# Design review: an antibody Fv against a putative anti-sigma-factor antagonist

The starting design is an antibody Fv whose heavy and light chains both sit on a long loop, and the helices beside it, in a putative anti-sigma-factor antagonist from Mycobacteriaceae. The structures and binding effects described here, however plausible, are computed rather than measured.

Target sequence: MCRQLATVVTVDGVIDEINLDRLTALALRFVIPEKPYILDLSHVESFATHAVSLLSAIDERCYHRDVEWALIAGEPVRRALQNCTMTFPLADSVPDAMHEFAERLEERRRLLPLLTKKTA

Starting design: VH: EVQLVQSGAEVKKPGESLKISCKGSGYSITNSYIGWVRQMPGEGLEWLGIIYPGLGLTKYSPSFQGQVTISVDKSINTAYLHWSSLKASDTAMYFCARDLQSRPGGGHRMLGFDPWGQGTLVTVSS VL: EIQMTQSPSTLSASVGDRVTITCRASQSISSNLAWYQQKPGKAPKLLIYKASTLQSGVPSRFSASGSGTEFTLTISGLQPDDFATYYCQQINLYPLAFGQGTKVEIK

Predicted structure:
């Protein structure tokens, strides 16, 4: 039984022109409505410059499905981001991202009863 | 309460360097986006650049690339804007600002600047 | 880079009026847009983030909508405190460009 607050997709090794399309397609399948998404690239050893298109695709899918997401970027990915013009929701680690999503969920739960009482 | 307090107004001559400070209180600036914006007299807002110290991410407007350096001294919770050689056309009000949702390490996209520093007026005249 | 065009550049209005300010992006920015109010000699103040979310402490007469390339800020029942310059800012691509501003003046 999965108790995770968010879907965590972890990629290790190399992201290059050979595997980019398959990795992107696979990663996109895990963007699930009503559940936050974490893309963990902290263990990626090599990240091609054009592989930022994976990040853009995730961002677009999350926007259209109203899914919050976070990116954990290791050193190779951070280097690619220096030359990237897109903005992304960067986190330091999976635990930090998970904690933040938990806090956002708790805040929404507290506010919903208050808003109902005020309007009712 | 999160606040940003900037260094005071400066009068400079063309060719001189400039270093404006922006001290944060009520939070650690290492885990936030800190941006710099300028406004020439009677003009709109110009984005100069941004830094996220904890991730080593620094971005500059192409219009100011090579003229401006943004840095942070974590030990005193202070961001800096540095200009290497000022021109008279650099006369402006300079603001620092923090991104609204800047929290330690938690996966925040930039949302917009809040709060802003009070501004530092820099006058460059011969 | 993304060009942000505000309209109108200047708007004359009376207390109580409904005013609408438009911001157009040269390409889609999703909902990555903020609105600011600025009074002379002061720092900008955040009004709206994520295109439509009202910042805490901002009066409910302010509202905003839009996504993609077209965005609006509306002030319903203009008050004396609302005479100021308004800026949009896109936060989708670096450089994080502002619109040129819309000055709301008393008629």
């Amino acid at each position: 039984m999965c108790r995770q607050l968010a879907t965590v997709v972890t990629v290790d090794g190399v992201i290059d022109e050979i595997n980019l399309d398959r990795l992107t397609a696979l990663a996109l399948r895990f963007v699930i409505p009503e559940k936050p998404y974490i893309l963990d690239l902290s263990h990626v050893e090599s990240f091609a410059t054009h592989a930022v298109s994976l990040l853009s695709a995730i961002d677009e899918r999350c926007y259209h499905r109203d899914v919050e997401w976070a990116l954990i970027a290791g050193e190779p990915v951070r280097r690619a981001l220096q030359n990237c013009t897109m903005t992304f929701p960067l986190a330091d680690s999976v635990p930090d991202a998970m904690h933040e999503f938990a806090e956002r969920l708790e805040e929404r739960r507290r506010l919903l009863p208050l808003l109902t009482k005020k309007t009712a | 309460e999160v606040q940003l307090v900037q260094s005071g107004a400066e009068v400079k001559k063309p060719g001189e360097s400039l270093k404006i400070s922006c001290k944060g209180s009520g939070y650690s600036i290492t885990n936030s986006y800190i941006g710099w914006v300028r406004q020439m007299p009677g003009e709109g807002l110009e984005w100069l650049g941004i830094i996220y110290p904890g991730l080593g991410l620094t971005k500059y407007s192409p219009s100011f690339q090579g003229q401006v350096t943004i840095s942070v001294d974590k030990s005193i919770n202070t961001a800096y804007l540095h200009w290497s050689s000022l021109k008279a056309s650099d006369t402006a009000m300079y603001f620092c600002a923090r991104d609204l949702q800047s929290r330690p390490g938690g996966g925040h996209r930039m949302l917009g600047f809040d709060p802003w520093g009070q501004g530092t007026l820099v006058t460059v005249s011969s | 880079e993304i060009q942000m065009t505000q309209s109108p550049s200047t708007l004359s209005a009376s207390v109580g009026d409904r005013v609408t300010i438009t911001c157009r992006a040269s390409q889609s920015i999703s909902s990555n847009l903020a609105w600011y109010q600025q009074k002379p000699g002061k720092a900008p103040k955040l009004l709206i983030y994520k295109a439509s979310t009202l910042q805490s402490g901002v009066p409910s007469r302010f509202s905003a909508s839009g996504s993609g390339t077209e965005f609006t800020l509306t002030i319903s029942g203009l008050q004396p405190d609302d005479f100021a310059t308004y800026y949009c800012q896109q936060i989708n691509l670096y450089p994080l460009a502002f619109g040129q501003g819309t000055k709301v003046e008393i008629k």

Numbering is sequential along each chain rather than by an antibody scheme. Binder residues are marked heavy or light, and unmarked residues belong to the target.

In CDR-L3, light Asn92 and Tyr94 pair backbone to backbone with target Thr87 and Thr85. CDR-H2 rests on Gln82 and Leu90, while CDR-H3 reaches Asp59, Thr87, Pro89, Asp92, Glu100 and Arg104. Each variant is built on and compared with the reference, the best design so far.

## 1. Heavy G106R with light N92F/Y94R

Heavy Gly106 grazes Ala91, Asp96, Ala97 and Glu100. Both light residues pair with the target loop, and light Tyr94 also lies against Thr85 and Thr87. Per the modelling, these mutations appear to compromise binding severely. No reliable pose emerges, so contacts cannot explain the loss.

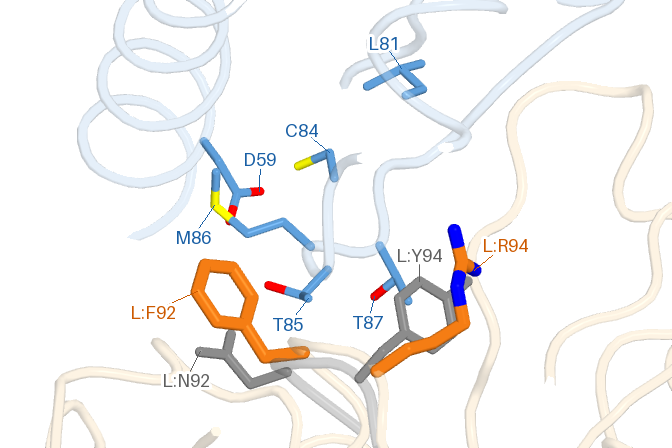
Light Y94R and N92F near target Thr85, Met86 and Thr87, with old side chains gray, new ones orange and target residues blue. Dashes in these pictures mark polar contacts in a single prediction; only those that persist from model to model count as bonds in the text.

## 2. Heavy L57S

Heavy Leu57 rests against Gln82. The computed binding call for serine here is a loss. It finds no lasting partner, and Gln82 also loses its hydrogen bond to heavy Gly56 and its packing with heavy Lys59. A new salt bridge from heavy Arg103 to Glu100 does not compensate. Leucine's nonpolar bulk probably keeps CDR-H2 seated.

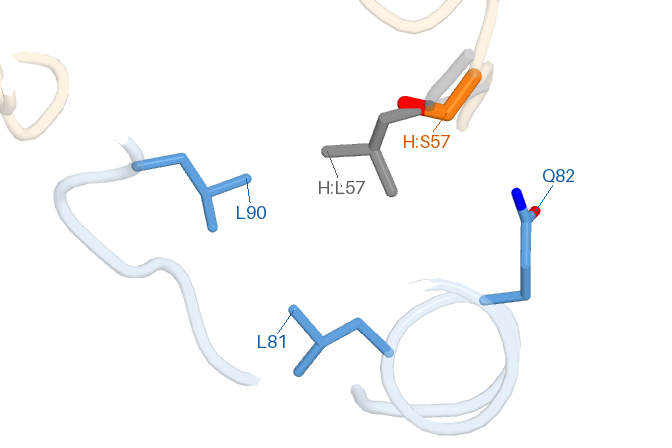
Heavy L57S beside target Leu81, Gln82 and Leu90.

## 3. Heavy G107R with light N92D/L93S

The heavy Gly107 backbone bonds to Arg104, light Asn92 pairs with Thr87, and light Leu93 covers Thr85 and Met86. Introduce these mutations and predicted binding declines. Heavy Arg107 bridges to Glu68 but lies near the like-charged Arg104. Light Asp92 keeps the backbone bonds, while light Ser93 gives up most of the packing. Repulsion and lost packing may both contribute.

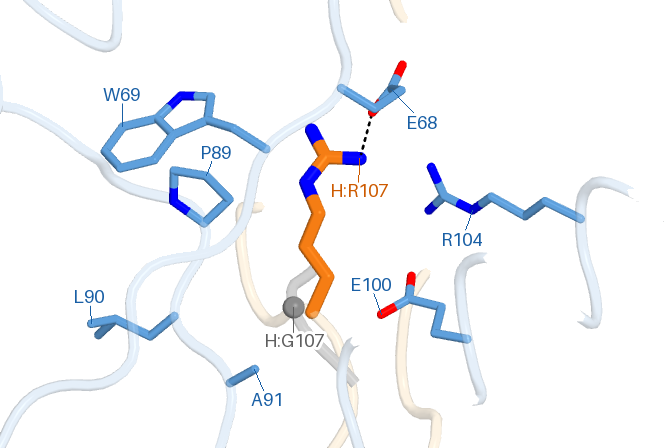
Heavy G107R among target Glu68, Pro89, Glu100 and Arg104.

## 4. Heavy N31K/G54S with light N92L

Heavy Asn31 only brushes Asp92, heavy Gly54 has no stable contact, and light Asn92 holds Thr87 through its backbone. In the model, this set appears to boost binding, and it becomes the reference. Heavy Lys31 forms a salt bridge with Asp92, which heavy Ser54 just reaches. Light Leu92 keeps the backbone bonds and adds packing on Met86. Charge pairing and nonpolar contact are both plausible causes, but neither is isolated.

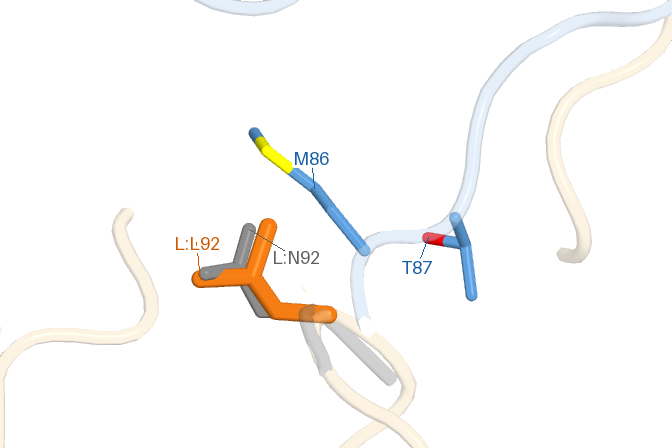
Light N92L beside target Met86 and Thr87.

## 5. Light S30R

Light Ser30, in CDR-L1, sits against Tyr63. The predicted binding call is a gain, and the mutation is carried forward. Arginine keeps the Tyr63 contact and adds a salt bridge to Asp59, so its length and charge seem to suit this acidic helix. Heavy Arg103 also shifts from His99 toward Glu100, Glu103 and Glu107, which may contribute.

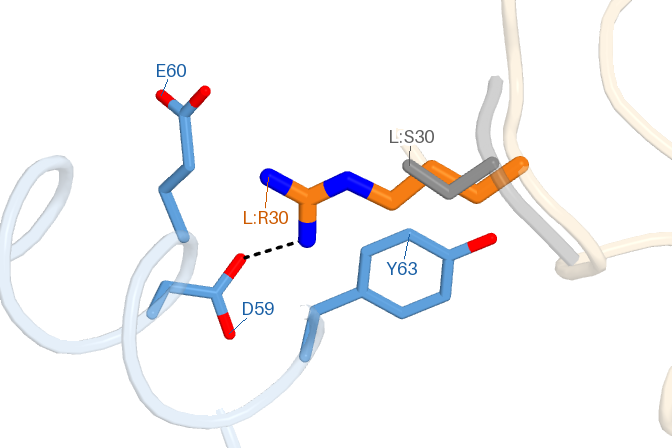
Light S30R with target Asp59, Glu60 and Tyr63.

## 6. Heavy R103A/G105N with light R30L

Heavy Arg103 bridges to Glu100 and Glu107, heavy Gly105 pairs with the Asp92 backbone, and light Arg30 engages Asp59 and Tyr63. Make these changes and modelled binding falls steeply. The Fv adopts a different pose, with heavy Ala103 out of steady contact, heavy Asn105 on Tyr63 and light Leu30 on Ser53. Removing both arginines probably releases charged anchors, though the lost glycine could matter too.

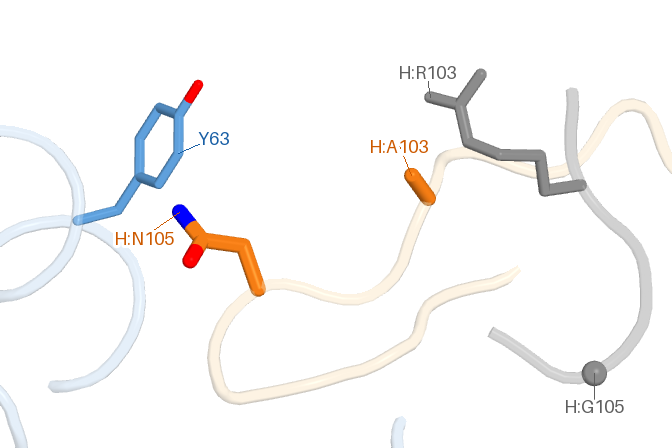
Heavy R103A/G105N with target Tyr63, the old binder laid onto the new pose.

## 7. Heavy T58H/G107I with light R30V

Heavy Thr58 skims Gln82, heavy Gly107 lies loosely by Ala70, Pro89 and their neighbours, and light Arg30 holds Asp59 and Tyr63. Per the prediction, the combination appears to compromise binding. Heavy His58 makes a backbone bond to Gln82, and heavy Ile107 nestles against Ala70, Pro89, Ala97, Glu100 and Phe101. However, light Val30 cannot bridge to Asp59, and heavy Gly105 lets go of Asp92. These losses seem to outweigh the added packing.

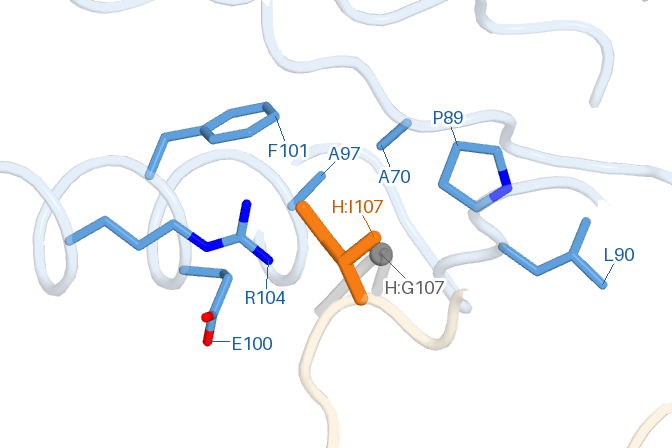
Heavy G107I among target Ala70, Pro89, Ala97, Glu100 and Phe101.

## 8. Heavy L55A with light L92P/Y94K

Heavy Leu55 lies on Arg78, Leu90 and Asp92, while the two light residues grip target Thr85 through Thr87. The computed call is a large loss of binding. Heavy Ala55 and light Lys94 hardly reach the target. Light Pro92 still touches Thr87 but loses the backbone pairing, as expected without an amide hydrogen. Weakening both loops together likely explains the size of the drop.

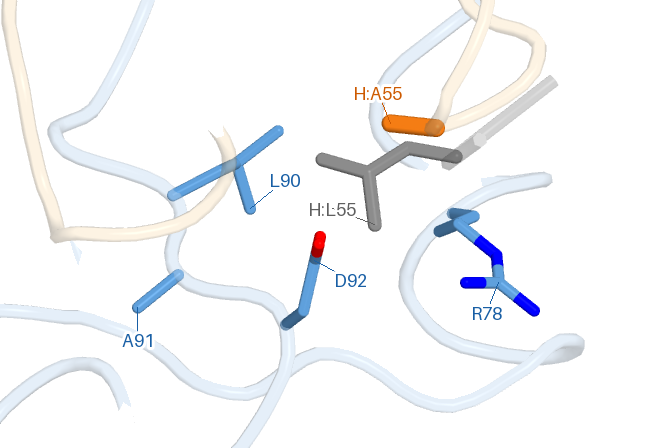
Heavy L55A with target Arg78, Leu90 and Asp92.

## 9. Heavy K59R/G107V/R109Y

Heavy Lys59 bonds to the backbone of Leu81, Gln82 and Cys84. Heavy Gly107 makes only glancing contacts, and heavy Arg109 engages Asp59, Thr87 and Pro89. Introduce this set and what you get is a decline in predicted binding. Heavy Arg59 misses Leu81, and heavy Tyr109 trades Asp59 and Thr87 for Trp69 and Arg104. Heavy Val107 packs much as isoleucine does, and heavy Gly105 again loses Asp92. The forfeited polar contacts are the likely cost.

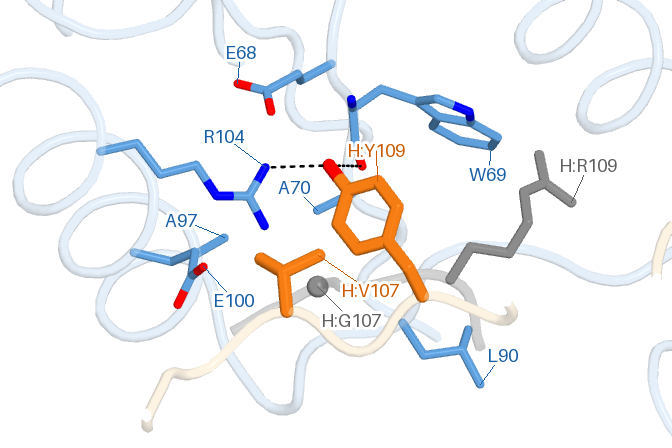
Heavy G107V/R109Y near target Trp69, Ala70, Ala97, Glu100 and Arg104.

## 10. Heavy G106P with light R30Y/Y94F

Heavy Gly106 hovers by Ala91 and Asp96, light Arg30 meets Asp59 and Tyr63, and light Tyr94 lies on Thr85 and Thr87. As modelled, the variant appears to weaken binding greatly. Light Phe94 preserves the tyrosine's contacts, so suspicion falls elsewhere. Light Tyr30 lacks the salt bridge, and although heavy Pro106 packs against Ala91 and Asp96, heavy Gly105 loses its bond to Asp92, perhaps because proline constrains the loop.

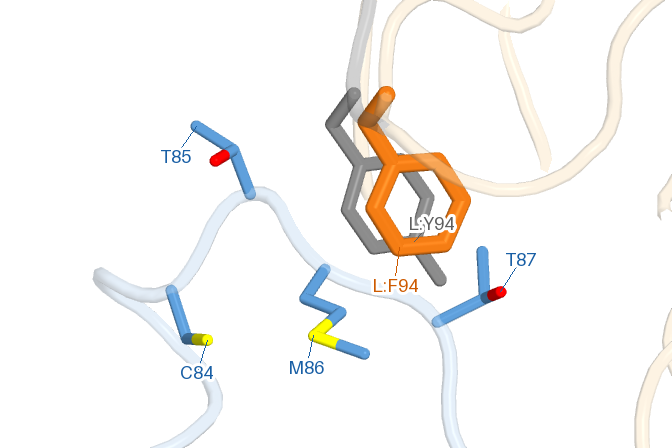
Light Y94F beside target Thr85, Met86 and Thr87.

## 11. Heavy H108G with light I91F

Heavy His108 hydrogen-bonds to Glu100 and Arg104, and the light Ile91 backbone bonds to Thr87. The predicted binding call is a gain, making this the new reference. Heavy Gly108 touches the target only faintly, light Phe91 keeps the same bond, and the heavy Thr58 backbone gains one to Gln82. The contacts do not readily explain the gain. Glycine may relax CDR-H3, or phenylalanine may improve packing within the Fv.

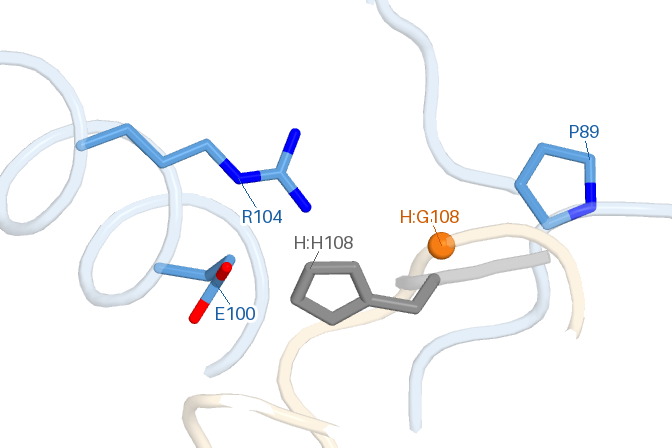
Heavy H108G with target Pro89, Glu100 and Arg104.

## 12. Heavy Y33H/L57D/R109N

Heavy Tyr33 grazes Phe88 and Leu90, heavy Leu57 covers Leu81 and Gln82, and heavy Arg109 holds Asp59, Thr87 and Pro89. Apply these mutations and computed binding drops sharply. Heavy His33 has no lasting contact, heavy Asp57 exchanges packing for a salt bridge to Arg78, and heavy Asn109 only brushes Phe88 and Pro89. Losing the leucine and arginine contacts probably does the damage, consistent with variants 2 and 9.

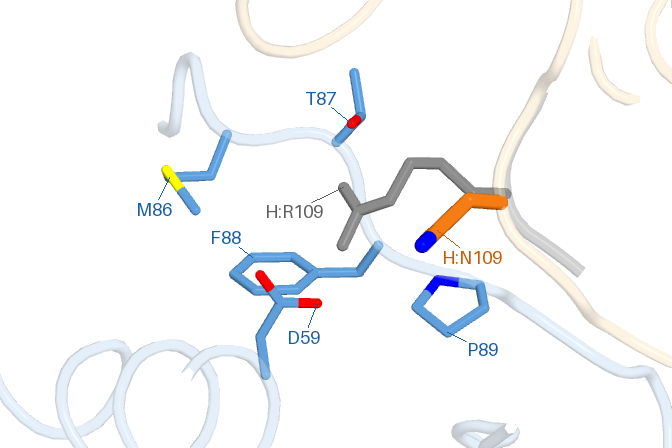
Heavy R109N near target Asp59, Thr87, Phe88 and Pro89.

## 13. Light L93N

Light Leu93 leans on Met86. Per the modelling, the mutation appears to be about neutral, and the reference keeps leucine. Asparagine packs against Thr85 instead, suggesting that one modest contact can replace another here.

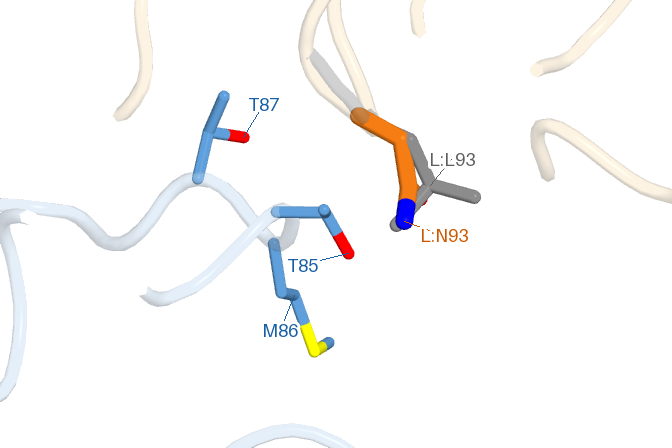
Light L93N beside target Thr85, Met86 and Thr87.

## 14. Light Y94T

Light Tyr94 pairs with the Thr85 backbone and spreads over Thr85, Met86 and Thr87. The computed binding call is a loss. Threonine retains the pairing and adds a hydrogen bond to Thr85, but the ring's packing is gone, and heavy Lys59 loses hold of Gln82. A broad aromatic surface seems worth more here than the extra bond.

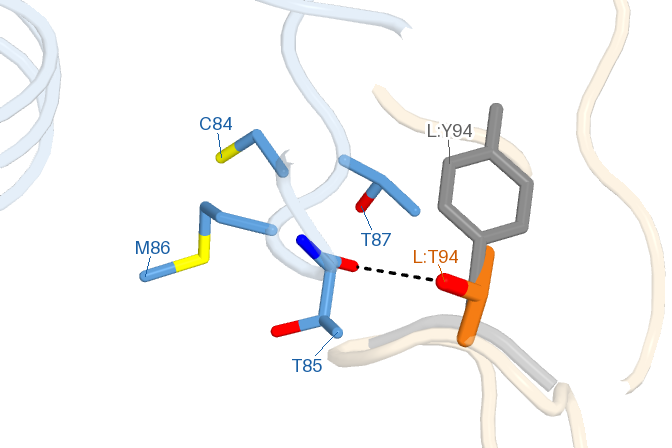
Light Y94T with target Cys84, Thr85, Met86 and Thr87.

## The best design and what the target wants

Variant 11 is the best overall, carrying heavy N31K/G54S/H108G and light S30R/I91F/N92L. It is predicted to bind far better than the starting design, and its interface is modelled with confidence.

Final design: VH: EVQLVQSGAEVKKPGESLKISCKGSGYSITKSYIGWVRQMPGEGLEWLGIIYPSLGLTKYSPSFQGQVTISVDKSINTAYLHWSSLKASDTAMYFCARDLQSRPGGGGRMLGFDPWGQGTLVTVSS VL: EIQMTQSPSTLSASVGDRVTITCRASQSIRSNLAWYQQKPGKAPKLLIYKASTLQSGVPSRFSASGSGTEFTLTISGLQPDDFATYYCQQFLLYPLAFGQGTKVEIK

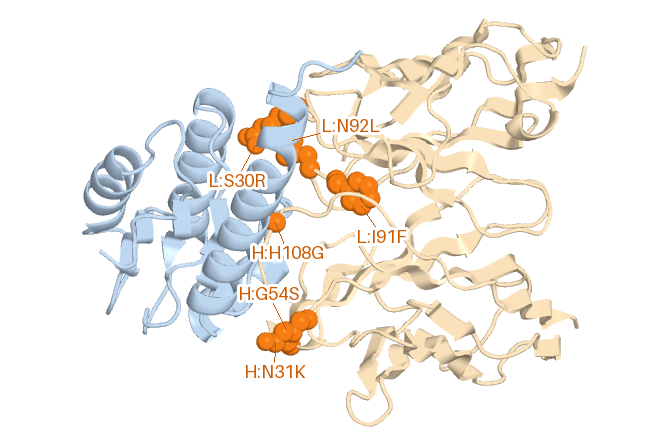
The final complex, with the target pale blue, the binder pale orange and side chains that differ from the start as orange spheres.

The predictions favor a CDR-L3 that pairs with the backbone of target Thr85 and Thr87, with an aromatic ring at light 94 and probably leucine at light 92 against Met86. Light 93 accepts leucine or asparagine. In CDR-H2, they favor leucines at heavy 55 and 57 for packing, and lysine at heavy 59 for the target backbone around Gln82.

They also favor positive side chains facing the target's acidic patches. Arginine at light 30, by Asp59 and Glu60, has the most direct support. Heavy Arg109 by Asp59, heavy Arg103 by Glu100 and Glu103, and heavy Lys31 by Asp92 and Asp96 fit the pattern, though each changes only alongside other mutations.

Glycine is the favored choice at heavy 105 to 107, since every variant replacing one fares worse, albeit never as a lone mutation. It also appears to suit heavy 108. The predictions argue against proline at light 92, against shrinking the CDR-H2 leucines, and against adding packing at the expense of existing salt bridges or backbone bonds.